Q: The target is a DUF1659 domain-containing protein from Peptococcus simiae: MALTLKSKRLRVAMNVGEDAKGKKRIRSRSFANINFDANESQLHSACTAVASLLTGSPDEFSLVTENVLTAG

The starting binder is a nanobody, numbered sequentially along its chain: QVQLVESGGGLVQAGGSLRLSCAASGSDSGFNVMGWYRQAPGKQREVVATSIPEEGPDYADSVKGRFTISRDNDKNTVDLQMNNLKPEDTADYYCRALAFSKFNFFSSYWGQGTQVTVSS

Predicted complex (target, then binder):
């Protein structure tokens, strides 16, 4: 069994305020085509830069990966 | 070298309209994010509108329904159509663009700004 990396995406989640009932509203955006060799510091810096151009305040930055599972 | 050049600012009466334009030059590739932010004298800067391909535009609550961002990837331009302008829209408006490089680095660019004044 092996995992082979197929793709990476960055997900930037922003807190955009509250709804009428006081519940926190989160709006997420995804950015595809992330180079497989990016390190954690580069990924975090990219998310920070994107967040600075979005309304709201940063809630969570995520690296999302897709892997192919094979028999080996 | 990438340069962002804003145009379209000026003096307008409340209720009027302006169209801001931002042209990017010196780049062979497009940008992942392009948008507008503004700063009034003595105030913190705020995001106004941002074009994010495939995710739809992002607007500040104060401008929703009045401002429309549009993007032309072939010309590397981003425009902001501003309708029903209010005195509180008075600010310097700045274009910004972000690109992820093919080496997994990002690049960030700023324009020099264009002044919008809305008189009551």
């Amino acid at each position: 069994m092996a995992l082979t990396l197929k793709s990476k995406r960055l997900r930037v989640a922003m807190n955009v305020g509250e709804d009428a009932k006081g519940k926190k509203r989160i709006r997420s955006r995804s950015f595809a085509n992330i180079n497989f060799d990016a390190n954690e510091s580069q990924l975090h810096s990219a998310c920070t830069a994107v967040a600075s151009l979005l309304t709201g305040s940063p809630d969570e930055f995520s690296l999302v990966t897709e892997n192919v599972l094979t028999a080996g | 070298q990438v340069q962002l050049v804003e145009s379209g600012g000026g003096l307008v009466q409340a209720g009027g309209s302006l169209r801001l334009s931002c042209a990017a030059s010196g780049s062979d590739s497009g940008f992942n994010v392009m948008g507008w932010y503004r700063q009034a004298p003595g105030k913190q800067r705020e995001v106004v509108a941002t074009s994010i391909p495939e995710e739809g535009p992002d607007y500040a609550d104060s401008v929703k329904g009045r401002f429309t961002i549009s993007r032309d990837n072939d010309k590397n331009t981003v425009d902001l159509q501003m309708n029903n302008l209010k005195p509180e829209d008075t600010a310097d408006y700045y274009c910004r663009a972000l690109a992820f490089s093919k080496f997994n680095f990002f690049s960030s660019y700023w324009g020099q700004g264009t002044q919008v004044t809305v008189s009551s």

A: All structures and binding outcomes here are computed predictions, not experimental measurements.

Q: The first design swaps binder residues Tyr59→Val + Leu98→Pro + Phe103→Asn. Leu98 in CDR3 rests on target Ala49, Val50 and Leu53, while the other two graze target Thr55 and Asn35. Does this undermine what the starting binder, our template, does well?

A: No, predicted binding keeps pace, and the template stays. Proline reaches the same helical patch, which may explain the tolerance, and the other positions remain peripheral.

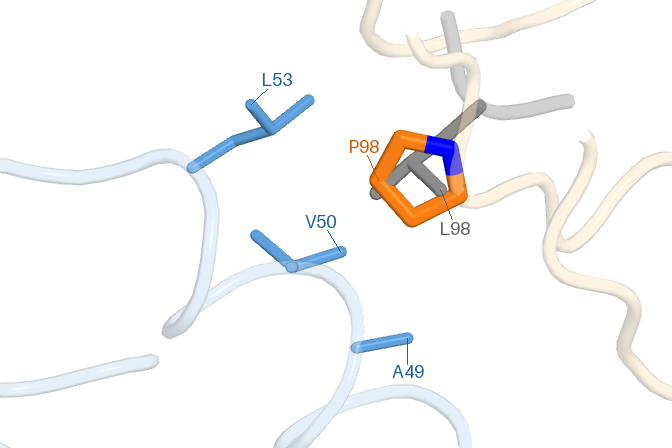
Leu98→Pro beside target Ala49, Val50 and Leu53, with the old side chain gray, the new one orange and target residues blue. In every panel, a dashed line is a polar contact in that particular model; only those that persist from model to model count as bonds in the text.

Q: In CDR3, Phe100 touches target Ile34, and Lys102's backbone hydrogen-bonds to target Asn35. Would Phe100→Tyr + Lys102→Glu bind weaker than the template, or stronger?

A: Probably neither; the predictions are roughly equal, so neither swap is kept. Both contacts disappear, but binder Glu54 gains a salt bridge to target Arg9, perhaps compensating.

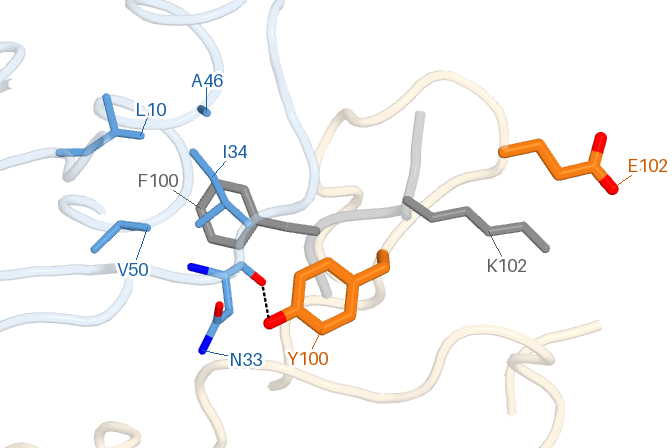
Phe100→Tyr + Lys102→Glu near target Asn33 and Ile34.

Q: Ile52 in CDR2 lies against target Arg29, Phe31 and Leu54, while binder Asn104 has no stable partner. Tell me whether Ile52→Lys + Asn104→His leaves binding better or worse.

A: Far worse, by prediction, with no reliable placement of the binder. A positive charge beside an arginine and two hydrophobic residues is a plausible cause, though the swaps aren't separated.

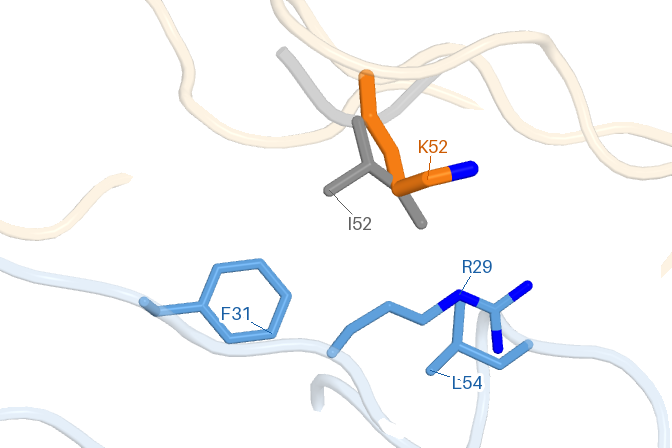
Ile52→Lys with target Arg29, Phe31 and Leu54.

Q: Next is Ile52→Tyr + Asp58→Glu + Phe105→Leu. Besides that isoleucine, it replaces Asp58, which pairs with target Arg27 and Arg29 and hydrogen-bonds to target Thr55, and Phe105, which touches target Gln42. Does it undermine the template?

A: Yes, predicted binding falls sharply, and no dependable complex emerges. The longer glutamate might misalign aspartate's polar network, but there are no contacts to confirm that.

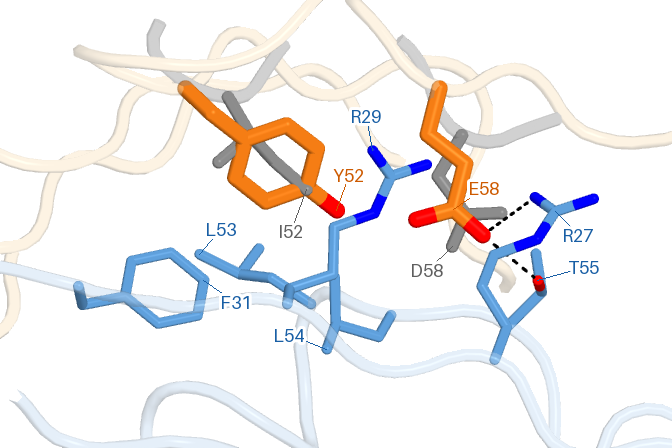
Asp58→Glu + Ile52→Tyr with target Arg27, Arg29, Phe31 and Thr55.

Q: Would Ile52→Tyr + Asn104→Arg, replacing the same packed isoleucine and the unengaged asparagine, bind weaker or stronger?

A: Weaker, the prediction says. Tyr52 keeps target Arg29 and Leu54 but loses target Phe31, and Arg104 only brushes target Asn35. Binder Glu55 trades a hydrogen bond for a salt bridge. The bulky ring probably fits here less well than isoleucine.

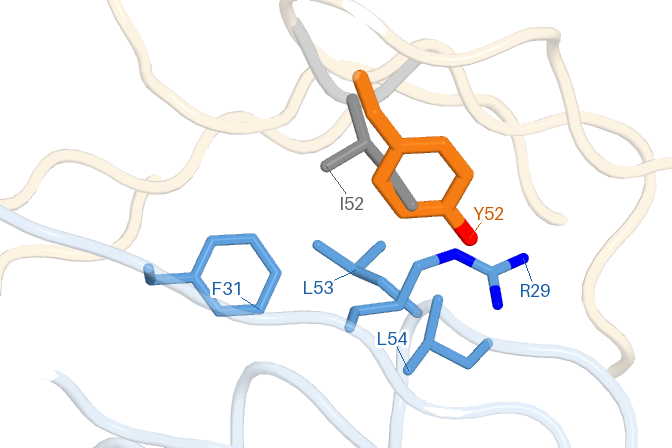
Ile52→Tyr with target Arg29, Phe31, Leu53 and Leu54.

Q: Neither Pro53 in CDR2 nor Ser101 in CDR3 steadily touches the target. Tell me whether Pro53→Ile + Ser101→Asn makes binding better or worse.

A: Better, as modelled, and this becomes the template. The contacts don't explain it: Ile53 has no steady partner, Asn101 merely grazes target Asn35, and binder Asp58 loses some packing. A change in loop shape is possible.

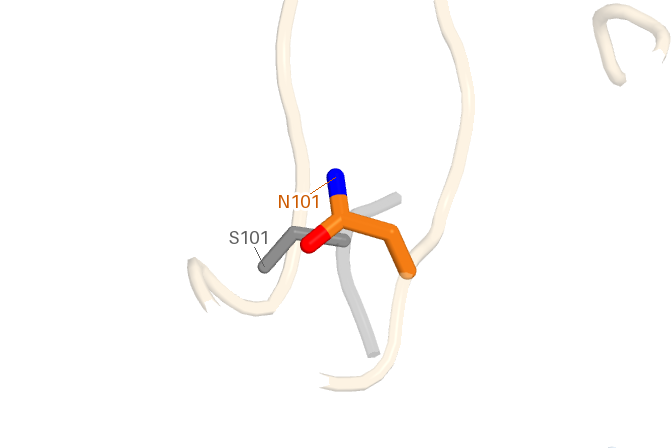
Ser101→Asn, with no target residue near enough to draw.

Q: Binder Phe100 now nestles among target Leu10, Phe31, Ile34, Ala46 and Val50, while binder Phe105 covers a neighbouring patch including target Ala38, Gln42 and Leu43. Does Phe100→Val + Phe105→Gln undermine that?

A: Yes, severely, in the prediction. Neither replacement holds a steady contact. Trading both rings for a small side chain and a polar one probably leaves much of this hydrophobic surface uncovered.

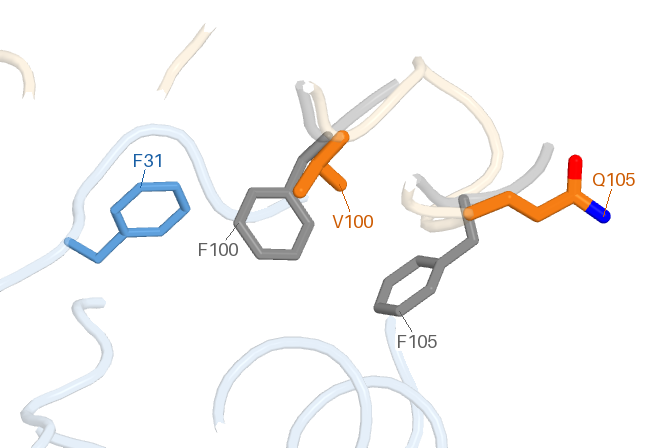
Phe100→Val + Phe105→Gln near target Phe31, with the old binder laid onto the new pose.

Q: Would Gly56→Leu + Phe100→Leu bind weaker or stronger? Gly56 in CDR2 skims target Arg29, and Phe100 fills that hydrophobic pocket.

A: Probably neither; computed binding is similar, and the template stays. Leu100 retains target Phe31, Ile34 and Val50, and Leu56's backbone hydrogen-bonds to target Arg29. Leucine may fill enough of the pocket, or the new bond may offset a loss.

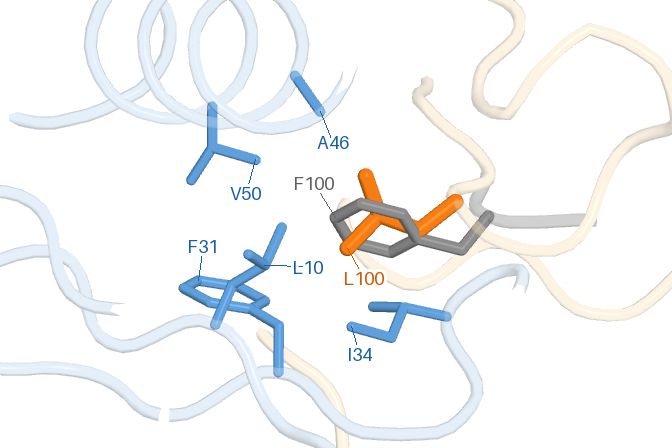
Phe100→Leu among target Leu10, Phe31, Ile34, Ala46 and Val50.

Q: Binder Leu98 sits on target Ala49, Val50 and Leu53, and binder Phe105 spans the patch around target Gln42. Tell me whether Leu98→Asp + Phe105→Ser is better or worse.

A: Much worse in predicted binding, with no trustworthy bound arrangement. Burying a carboxylate against a nonpolar helix is usually costly, and serine offers little of a ring's surface, so either could contribute.

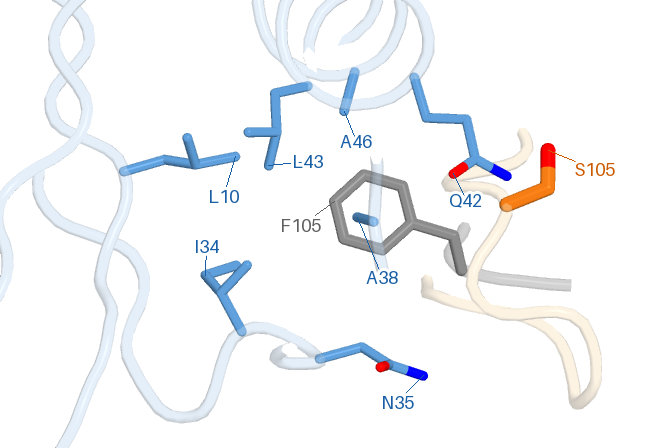
Phe105→Ser laid onto the earlier design's pose, near target Ile34, Ala38, Gln42 and Leu43.

Q: Asn32 in CDR1 touches target Phe31, and Phe106 in CDR3 lies along target Ser45, Ala46 and Ala49. Does Asn32→Pro + Phe106→Leu undermine the template?

A: Yes, weaker binding is expected. Leu106 keeps only target Ala46, Pro32 just grazes target Asn33, and binder Phe100 loses part of its pocket. The helix's small side chains may suit a broad ring, though proline could also disturb the loops.

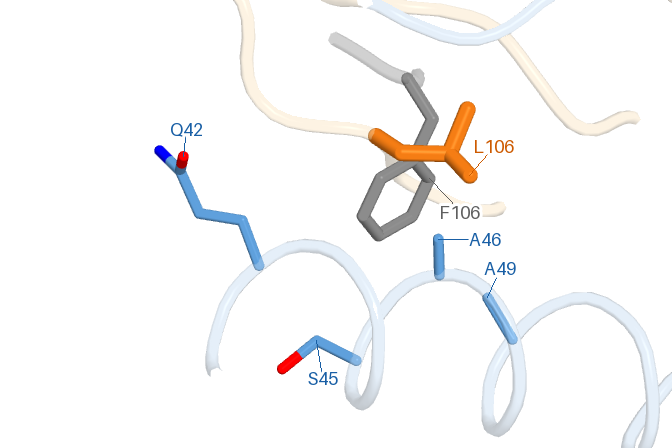
Phe106→Leu with target Gln42, Ser45, Ala46 and Ala49.

Q: Glu55 in CDR2 leans on target Arg29 and hydrogen-bonds to target Ser30's backbone, while Ser108 in CDR3 has no steady contact. Would Glu55→Asp + Ser108→Asp bind weaker or stronger?

A: Stronger, by prediction, and both swaps join the template. Asp55 forms a salt bridge with target Arg29, while Asp108 brushes target Ala49. The shorter acid may position its charge better, though its share of the gain isn't isolated.

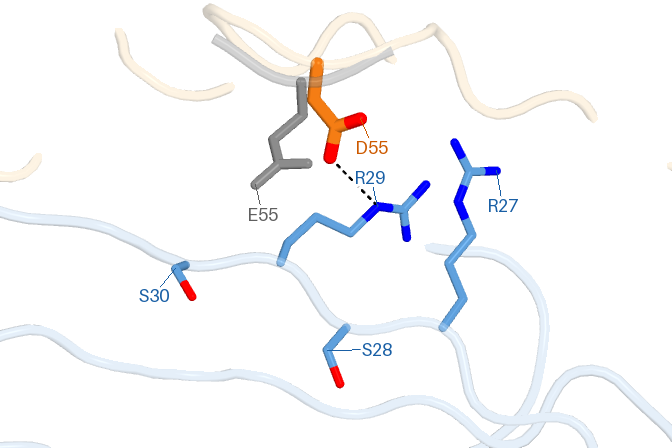
Glu55→Asp beside target Arg27, Ser28, Arg29 and Ser30.

Q: Binder Asp58 holds target Arg29 and Thr55, binder Tyr59 skims that threonine, and binder Phe100 occupies its pocket. Tell me whether Asp58→Pro + Tyr59→Phe + Phe100→Met leaves binding better or worse.

A: Far worse, as computed, and the binder's position is uncertain. Proline can supply neither aspartate's charge nor its hydrogen bonds, making it a reasonable suspect among the three.

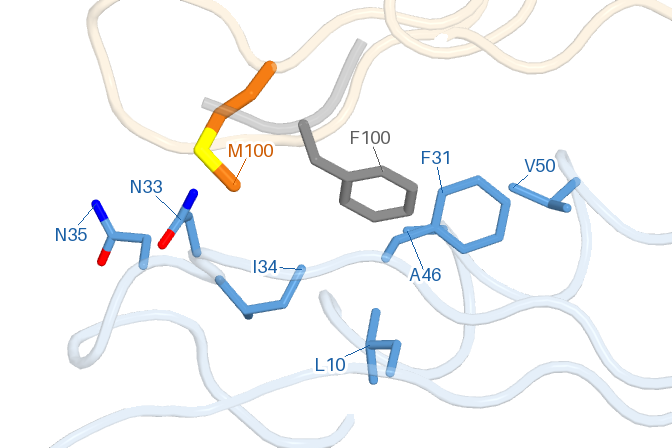
Phe100→Met laid onto the earlier design's pose, near target Leu10, Phe31, Ile34 and Val50.

Q: Does Tyr59→Lys + Arg96→Leu + Phe105→Leu undermine the template? Tyr59 is peripheral, Arg96 in CDR3 hydrogen-bonds to target Ser52 and touches target Leu53, and Phe105 meets target Asn35, Ala38 and Gln42.

A: Yes, modelled binding weakens. Lys59 stays peripheral and Leu105 still lies against the helix. Leu96 keeps target Leu53 but loses the hydrogen bond, which may account for part of the decline.

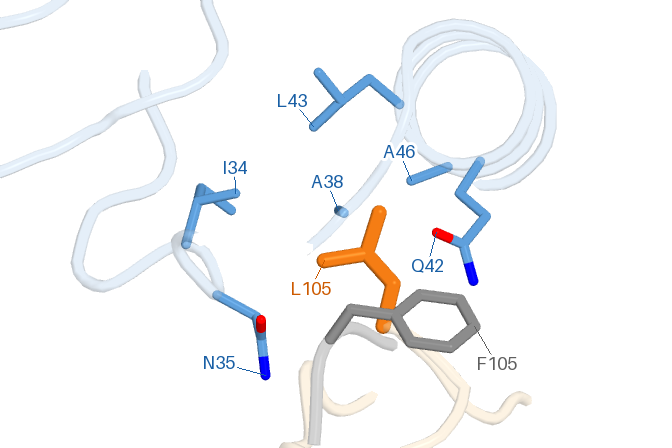
Phe105→Leu with target Ala38, Gln42, Leu43 and Ala46.

Q: Would Phe100→Met + Phe106→Tyr bind weaker or stronger? The first ring fills the pocket, and the second covers target Ala46 and Ala49.

A: Weaker is the prediction. Tyr106 keeps those contacts and adds target Ser45, but Met100 reaches only target Phe31 and Ile34. Incomplete filling of the pocket seems the likelier cause.

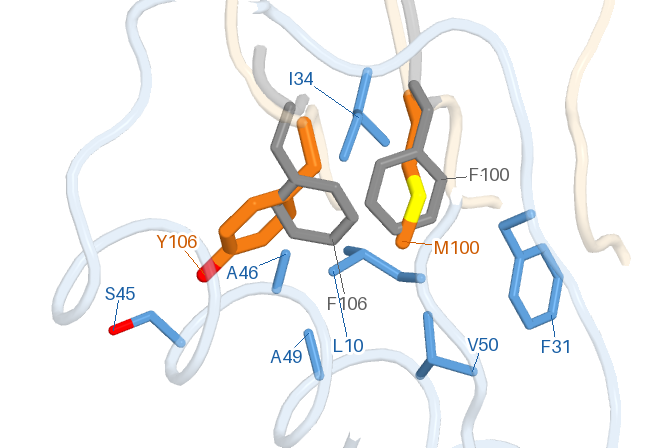
Phe100→Met + Phe106→Tyr with target Phe31, Ile34, Ser45, Ala46 and Ala49.

Q: Leu98→Tyr + Phe100→Tyr + Phe105→Val changes the binder residues on target Leu53, in the pocket and by target Gln42, respectively. Tell me whether binding is better or worse.

A: Much worse, as predicted. Tyr98 exchanges target Leu53 for target Ala46, Tyr100 retains only target Ile34, and Val105 has no lasting contact. CDR1 also loses target Phe31. Extra bulk at two positions and too little at the third probably spoil the fit.

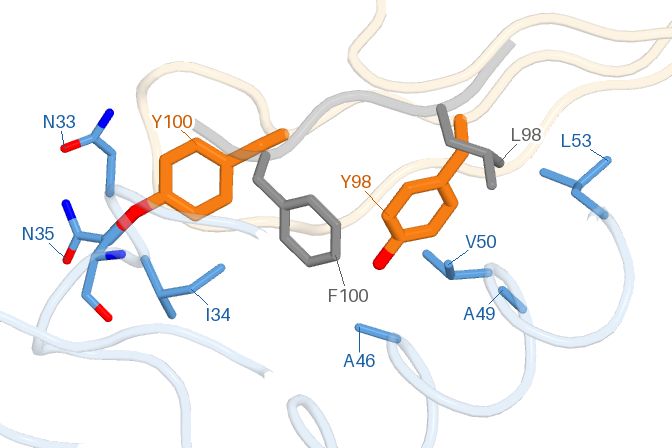
Leu98→Tyr + Phe100→Tyr with target Ile34, Ala46, Val50 and Leu53.

Q: Binder Lys102's backbone bonds to target Asn35, which binder Phe103 grazes and binder Phe105 rests against. Does Lys102→Pro + Phe103→Arg + Phe105→Tyr undermine this?

A: No, it keeps pace in the prediction, and the template stands. Pro102 and Arg103 both bond to that asparagine through their backbones, perhaps explaining why their side chains can vary. Tyr105 preserves the ring's contacts.

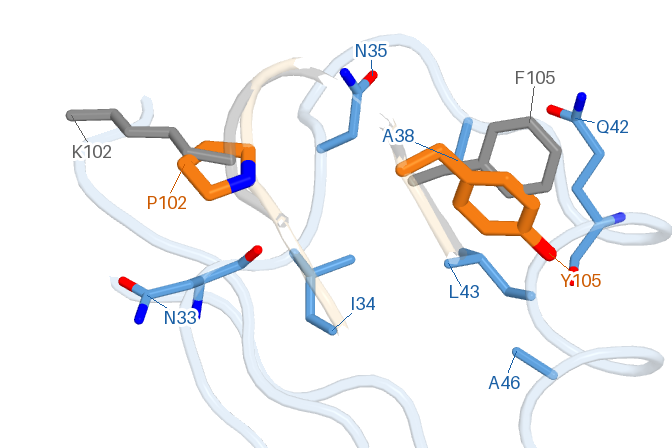
Lys102→Pro + Phe105→Tyr with target Asn33, Asn35, Ala38 and Gln42.

Q: Would Val33→Met + Ile52→Asp + Asp55→Gly bind weaker or stronger? Val33 in CDR1 touches target Phe31 and Leu53, Ile52 meets target Arg29, Phe31 and Leu54, and Asp55 pairs with that arginine.

A: Weaker, as modelled, although Met33 adds target Val50 and Leu54. Gly55 loses contact, and Asp52 takes over its salt bridge while giving up isoleucine's hydrophobic packing. Relocating the charge probably doesn't repay that loss.

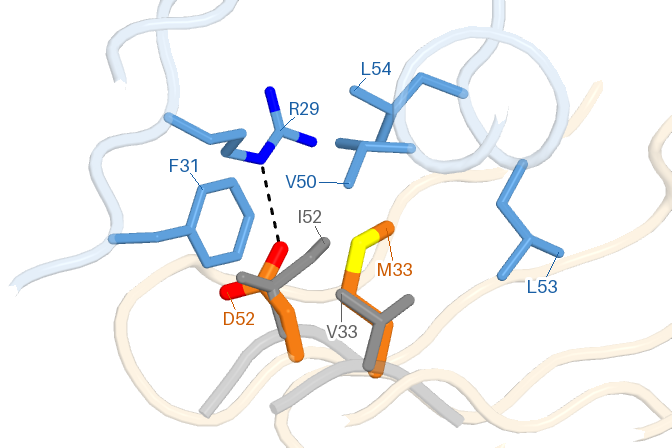
Val33→Met + Ile52→Asp with target Arg29, Phe31, Val50, Leu53 and Leu54.

Q: In CDR1, Asp28 and Gly30 have no steady partners, and Asn32 touches target Phe31. Tell me whether Asp28→Ser + Gly30→Arg + Asn32→Asp leaves binding better or worse.

A: Better, by prediction, so all three enter the template. Their own contacts are unchanged, but binder Lys102 now rests on target Asn33 and gains a backbone-to-backbone hydrogen bond with it. The benefit may be indirect, through the seating of CDR3.

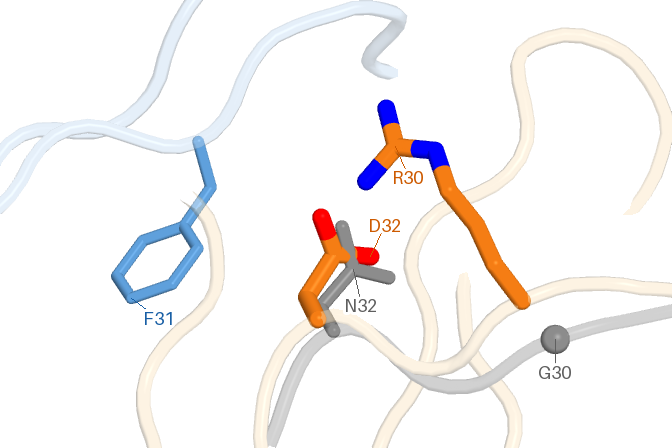
Gly30→Arg + Asn32→Asp with target Phe31.

Q: Does Tyr59→Thr + Phe100→Val undermine this template, where Tyr59 still skims target Thr55 and Phe100 fills the pocket?

A: Yes, expected binding drops. Thr59 remains marginal, while Val100 reaches only target Phe31, and binder Phe103 loses its backbone bond to target Asn35. Valine is probably too short for the pocket.

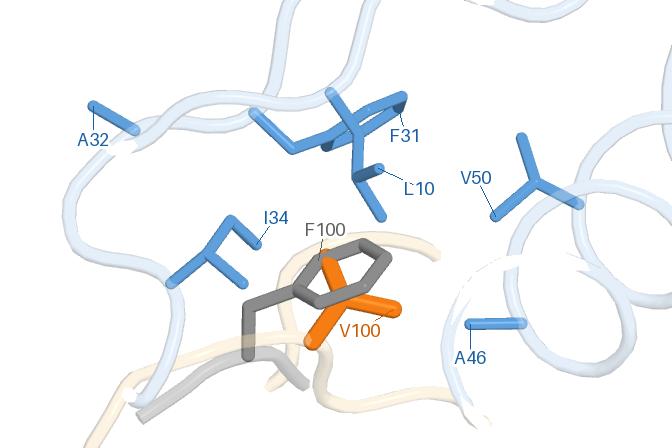
Phe100→Val among target Leu10, Phe31, Ile34, Ala46 and Val50.

Q: Which design is best overall?

A: The one carrying Asp28→Ser + Gly30→Arg + Asn32→Asp + Pro53→Ile + Glu55→Asp + Ser101→Asn + Ser108→Asp. Its interface is confidently modelled, and it is predicted to bind far better than the start: QVQLVESGGGLVQAGGSLRLSCAASGSSSRFDVMGWYRQAPGKQREVVATSIIEDGPDYADSVKGRFTISRDNDKNTVDLQMNNLKPEDTADYYCRALAFNKFNFFSDYWGQGTQVTVSS

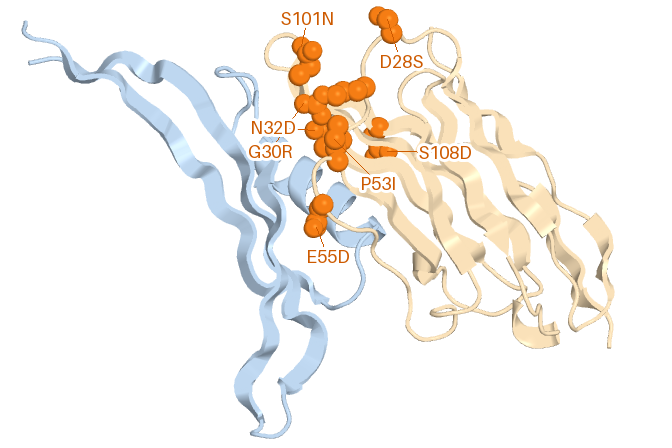
The final complex, with the target pale blue, the binder pale orange and side chains changed from the start as orange spheres.

Q: What does this target want from a binder?

A: The predictions favor a hydrophobic CDR3 face: Leu98 and Phe106 against the target helix, Phe100 in the pocket, and a ring at 105, where tyrosine also appears tolerated. Binder Val33 and Ile52 extend that face over target Phe31, Leu53 and Leu54.

Around it, they favor aspartates at binder positions 55 and 58, facing target Arg27, Arg29 and Thr55. Hydrogen bonds run from binder Arg96 to target Ser52, from binder Thr50 to target Leu53's backbone, and from the CDR3 backbone to target Asn33 and Asn35.

They disfavor designs with charged or bulky residues at binder position 52, valine or methionine at 100, valine, serine or glutamine at 105, or a replaced Asp58, although these swaps all come in combinations. Every predicted gain keeps the hydrophobic core and adjusts its edges.